The starting design is a 77-residue helical minibinder that lays its second and third helices across the strands and an adjoining helix of a bacterial YcfA family protein. Every structure and binding outcome described here is computed, not measured.

Target sequence: MSAKPGIFSGRELVKIFQKMGYEKVSQRGSHIKLRNNETESVIIIPDHKEVDRWTLKTILRQAEISENELGKYL

Starting design: SAEAADRDEDSEESLDLQFAAARLLLEWRAAMMENGGSDAEQERVMELYVRVMKTGRKTEIRELIAELKRAIAEARQ

Backbone model:
């Protein structure tokens, strides 16, 4: 489980983005690439136990969603 | 005409430059926890990284990665 409020693991983030329509398309080491086939948006999520908030912010910008939008799929 | 590229030692990396950028960001963030750059430098790094993920042309991605490396180096000064 996430050890801190508002901090996600990479595996949690992958599951959340899959609910939004993203699909895992490749992985290199700990980095997992997802693509949303409708929007062609690409994100890369590090498969870490704790993804820092700055990195999460980059992922959200890549996906063009807010933290509030992310929260709808938790 | 199938000419061999005798200098193509980074072909796999050049085929997936987005993963290379993600690795650079991860390494920079780890160092950044101890040697933070200014807010403006961090924002520039974030913007360059996002552009790498949104750009479809390899030559443009390569140029952005070069810019990203320079921005990271300036932030670590």
């Amino acid at each position: 489980m996430s050890a801190k409020p508002g901090i996600f693991s990479g595996r949690e983030l992958v599951k959340i983005f899959q609910k939004m329509g993203y699909e895992k398309v490749s992985q290199r080491g700990s980095h997992i690439k997802l693509r949303n086939n409708e929007t062609e948006s690409v994100i890369i999520i590090p498969d870490h136990k704790e993804v820092d908030r700055w990195t999460l912010k980059t992922i959200l910008r890549q996906a063009e969603i807010s933290e509030n939008e992310l929260g709808k799929y938790l | 005409s199938a000419e061999a590229a005798d200098r193509d030692e980074d072909s796999e990396e050049s085929l997936d430059l987005q993963f290379a950028a993600a690795r650079l960001l991860l390494e920079w963030r780890a160092a950044m926890m101890e040697n933070g750059g200014s807010d403006a430098e961090q924002e520039r790094v974030m913007e360059l990284y996002v552009r790498v993920m949104k750009t479809g042309r390899k030559t443009e991605i390569r140029e952005l990665i070069a810019e990203l490396k320079r921005a990271i180096a300036e932030a670590r000064q």

On binder helix 2, Phe19 covers a strand patch that includes target His31, Lys33 and Ile44. Binder Leu25, Trp28 and Arg29 gather around target Trp54, and Arg29 also pairs with target Asp52. From binder helix 3, Met46 rests against target Trp54, Lys57, Thr58 and Arg61. Each design makes replacements in the incumbent, the best binder so far.

R29F+M46L is predicted to bind far worse than the start. Phenylalanine cannot keep the salt bridge to target Asp52, and leucine has less reach than methionine along the target helix. No reliable complex emerges, so either change could be responsible.

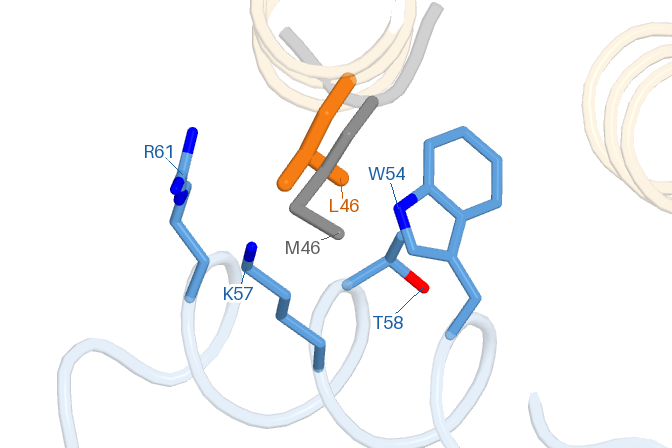
M46L beside target Trp54, Lys57, Thr58 and Arg61, with the old side chain gray, the new one orange and target residues blue. Dashes in these pictures mark polar contacts in a single prediction; the description keeps to bonds found in a majority of the models.

M53E+K54L is expected to be a much weaker binder. In helix 3, a charge replaces the methionine lying against target Ile44 and Gln62, and leucine removes the partner of target Glu64. Both plausibly hurt, though the variant's placement is uncertain.

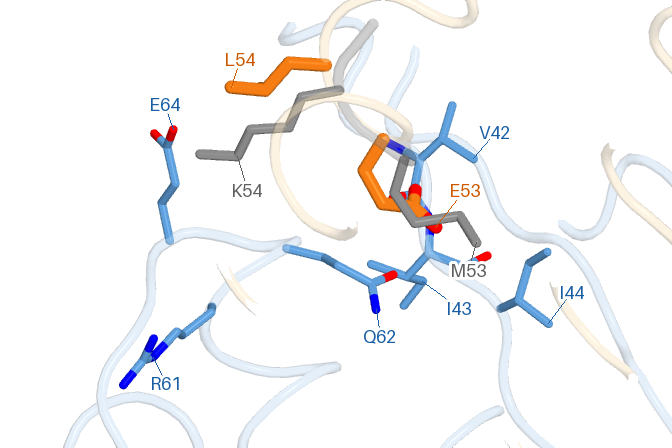
M53E+K54L laid onto the earlier pose, near target Ile44, Gln62 and Glu64.

For R29M+K54R, predicted binding is far worse. Arginine keeps a positive charge for target Glu64, while methionine offers none to target Asp52. That casts suspicion on position 29, but there is no dependable pose to check.

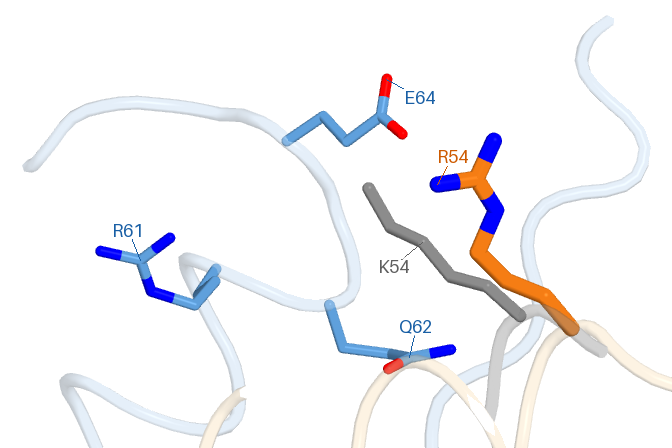
K54R near target Arg61, Gln62 and Glu64.

W28M+E47D is expected to be a stronger binder and becomes the incumbent. Methionine lies against target Trp54 as the tryptophan did, perhaps fitting more easily because it is slimmer and flexible. On helix 3, the shorter Asp47 gives up a glancing contact with target Arg61. Neither replacement can be credited alone.

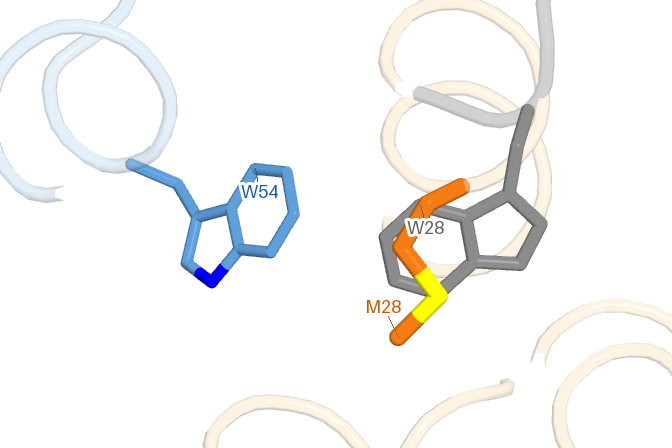
W28M beside target Trp54.

D16N+Y49I is predicted to bind much worse. Asparagine removes the helix 2 charge that paired with target Arg28, and isoleucine replaces a helix 3 tyrosine that only grazes target Ile44 and Gln62. The lost charge is a plausible cause, but the binder cannot be placed with confidence.

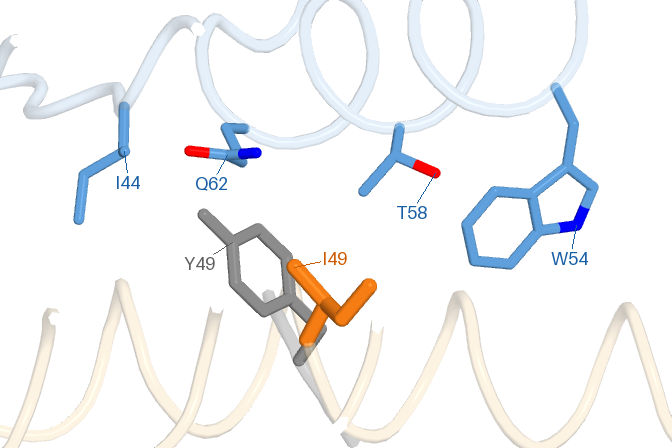
Y49I with target Ile44, Trp54, Thr58 and Gln62.

With A2N+R29Y, a far weaker binder is expected. Binder Ala2, in helix 1, has no lasting target contact, whereas Arg29 bridges to target Asp52. Neutral tyrosine is therefore the likelier problem, although the model settles on no clear arrangement.

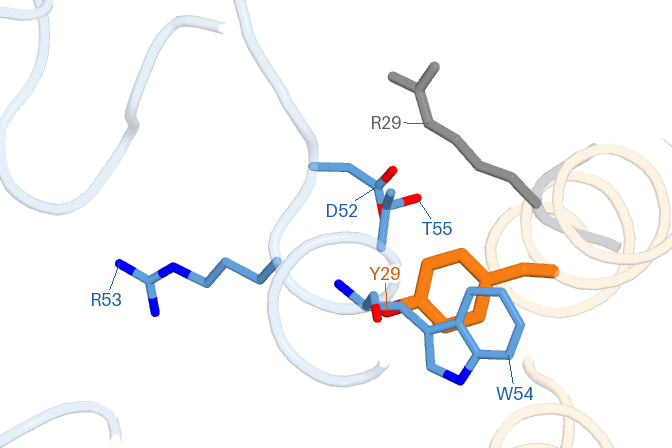
R29Y laid onto the earlier pose, near target Asp52, Arg53, Trp54 and Thr55.

A22L+V50Y is predicted to bind far worse. Leu22 still meets target His31 and Ile44, and Tyr50 keeps target Arg61 and Gln62 while adding a hydrogen bond to Glu64. Binder Phe19, however, loses target Lys33. The extra bulk may disturb how the two helices sit.

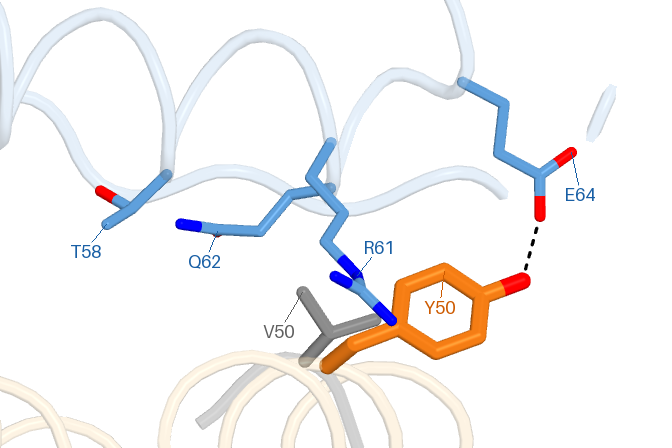
V50Y among target Thr58, Arg61, Gln62 and Glu64.

S1R+R57D is predicted to bind better and is carried forward with W28M+E47D as the incumbent. Both positions lie in binder loops, and neither touches the target steadily before or after, so the contacts do not explain the gain.

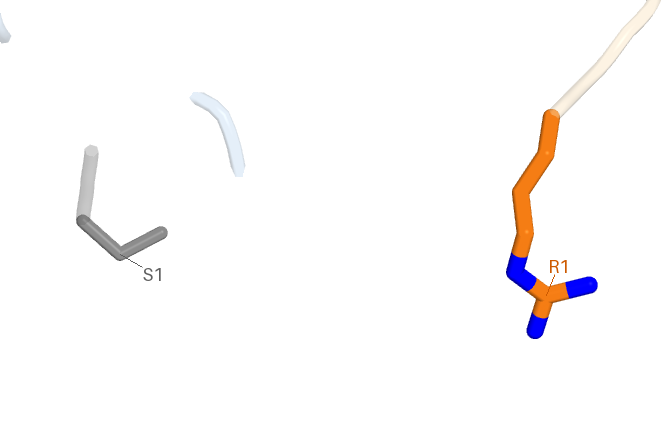
S1R with the old binder laid onto the new pose and no target residue close enough to draw.

R29F+D47E is expected to be a weaker binder than this incumbent. Phe29 lies against target Trp54 and Thr55 but forfeits the Asp52 salt bridge, while Glu47 gains one with target Arg61. Binder Leu25 and Met28 leave target Trp54 as binder Asp39 reaches it. The new contacts apparently do not repay the losses.

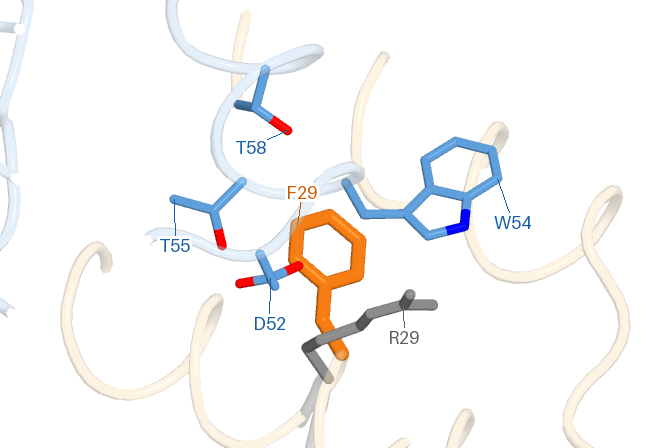
R29F with target Asp52, Trp54, Thr55 and Thr58.

The prediction for E12Y+Q42F is much worse binding. Phe42 meets target Trp54 just as glutamine did, but Tyr12 loses the salt bridge to target Arg28 and finds no steady partner. Binder Asp16 switches from target Arg28 to Lys33, and binder Asp10 loses target Arg35, suggesting that these acids work as a group.

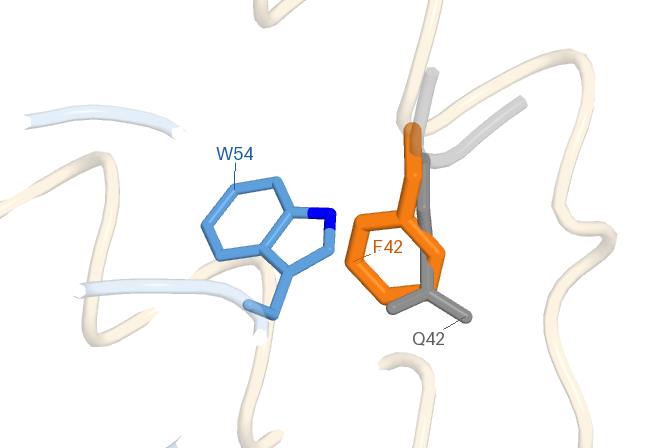
Q42F beside target Trp54.

L25I+M46I is expected to be a far weaker binder. Both isoleucines keep target Trp54 but lose Thr58, and Ile46 also loses target Lys57. Side chains that branch next to the backbone seem to lack the reach this part of the target helix needs.

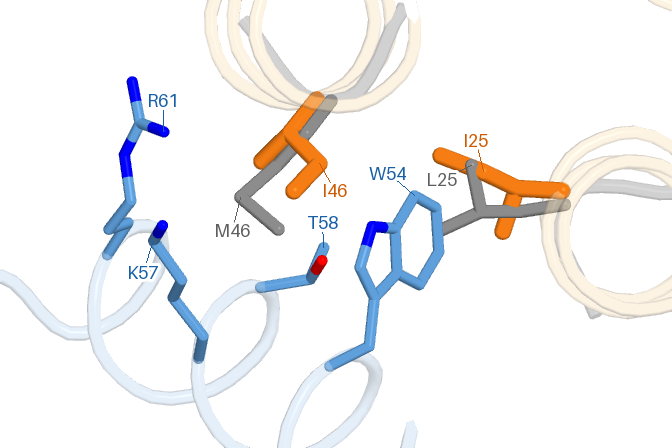
L25I+M46I facing target Trp54, Lys57, Thr58 and Arg61.

L25S+V50Y binds much worse in the prediction. Small, polar Ser25 keeps target Trp54 but, like isoleucine, misses Thr58. Tyr50 again hydrogen-bonds to target Glu64, while binder Asp10 and Glu12 lose their salt bridges. That hydrogen bond has now failed to rescue two designs.

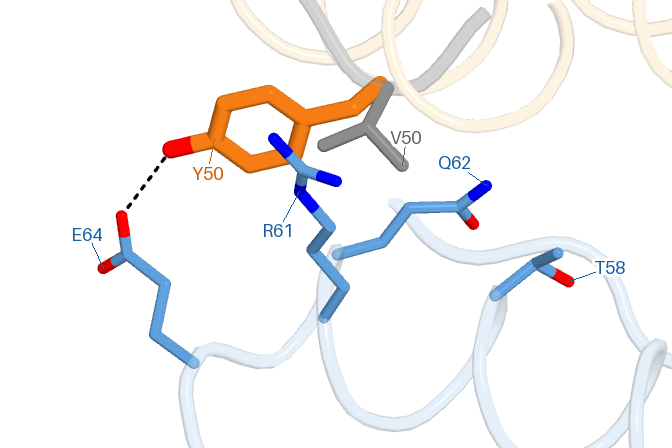
V50Y near target Thr58, Arg61, Gln62 and Glu64.

From L26F+V50I, a much weaker binder is expected. Phe26 adds target His31 to the Pro46 and Thr55 contacts, and Ile50 keeps target Arg61 and Gln62. Elsewhere, binder Asp10 loses target Arg35, and binder Lys54 no longer nestles against target Glu64. Larger side chains may shift the binder at the expense of its edges.

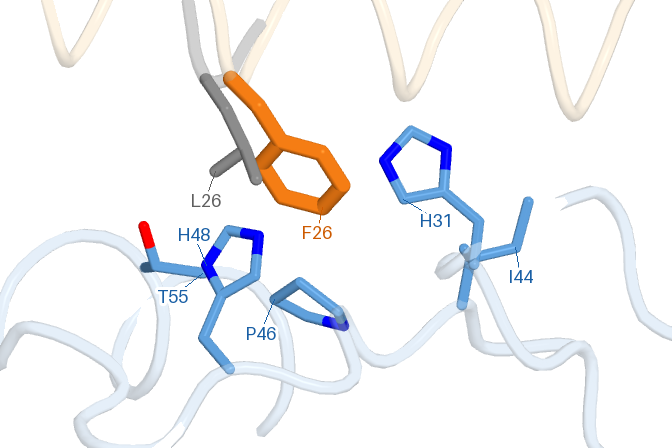
L26F with target His31, Ile44, Pro46, His48 and Thr55.

E9A+R29Y is predicted to bind far worse. Binder loop residue Glu9 only brushes target Lys33 and Arg35, and alanine holds neither. Tyr29 stays on target Trp54 without the Asp52 bridge, binder Leu26 leaves target Pro46 and Thr55, and binder Asp10 loses its bridge. A ring again appears a poor substitute for arginine.

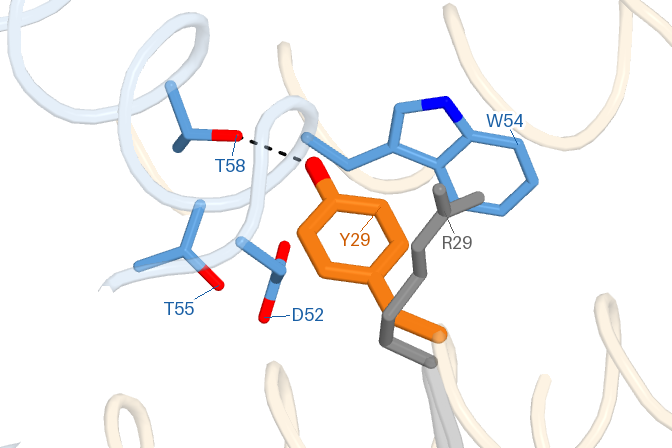
R29Y beside target Asp52, Trp54, Thr55 and Thr58.

R29K+M53E is expected to be a much weaker binder. Lysine preserves the charge facing target Asp52 but lacks arginine's flat, hydrogen-bonding head. Glutamate replaces a methionine that now only skims target Ile44 and Gln62. No trustworthy pose results, as with the earlier M53E design, so lysine may not be at fault.

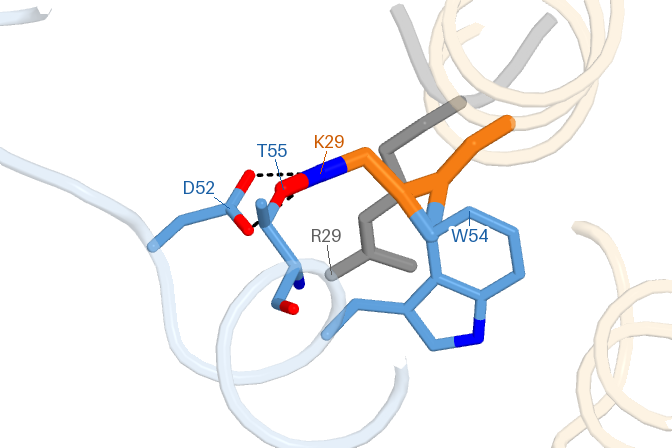
R29K near target Asp52, Trp54 and Thr55.

L15F+F19M is predicted to bind far worse. Phe15, a helical turn from position 19, goes from a marginal role to covering most of the strand patch, leaving Met19 only target His31 and Ile44. Binder Ala22 loses target Ile44, and binder Leu25 loses target Trp54 and Thr58. Moving the ring probably unseats helix 2.

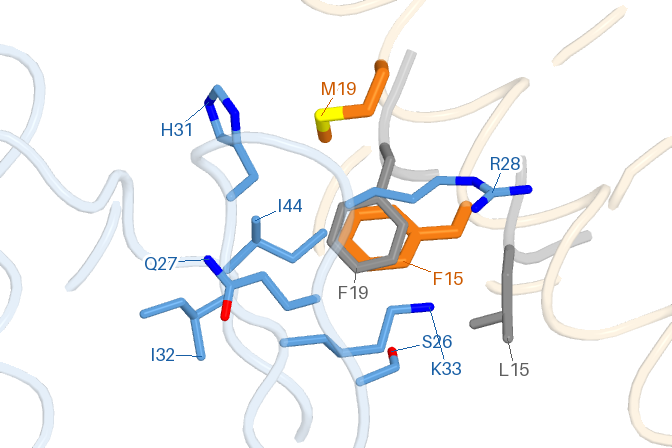
L15F+F19M with target Ser26, Gln27, Arg28, His31, Ile32, Lys33 and Ile44.

The best design overall carries S1R+W28M+E47D+R57D. It is predicted to bind far better than the start, with a confidently modelled interface.

Final design: RAEAADRDEDSEESLDLQFAAARLLLEMRAAMMENGGSDAEQERVMDLYVRVMKTGDKTEIRELIAELKRAIAEARQ

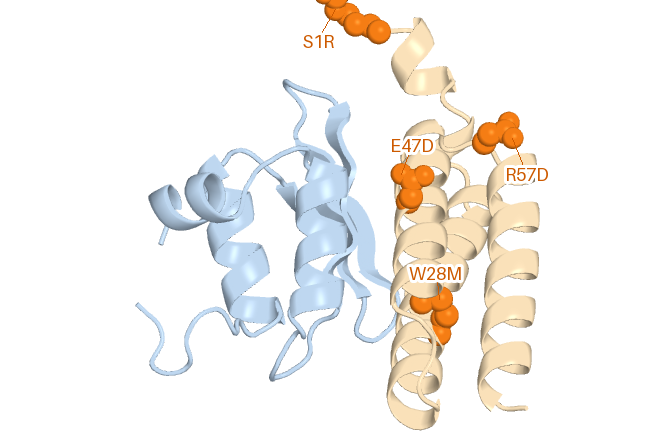
The final complex, with the target pale blue, the binder pale orange and side chains that differ from the start as orange spheres.

The predictions favor an aromatic ring at binder position 19 on the target's strands, and leucine at 25 with flexible methionines at 28 and 46 around target Trp54. They favor arginine at 29, which combines contact with that ring and a salt bridge to target Asp52. Every design replacing it fares worse, though always alongside another replacement. Around this core they favor complementary charges: binder Asp10 for target Arg35, Glu12 and Asp16 for target Arg28, Glu43 for target Lys57 and Arg61, Arg7 for target Glu40, and Lys54 for target Glu64.

With the same caution about paired replacements, they disfavor extra bulk at binder positions 22, 26 and 50, isoleucine at 25 and 46, glutamate at 53, and neutralizing the acids at 12 and 16. Against this target, an added contact appears to be worth little when the existing packing or salt bridges slip.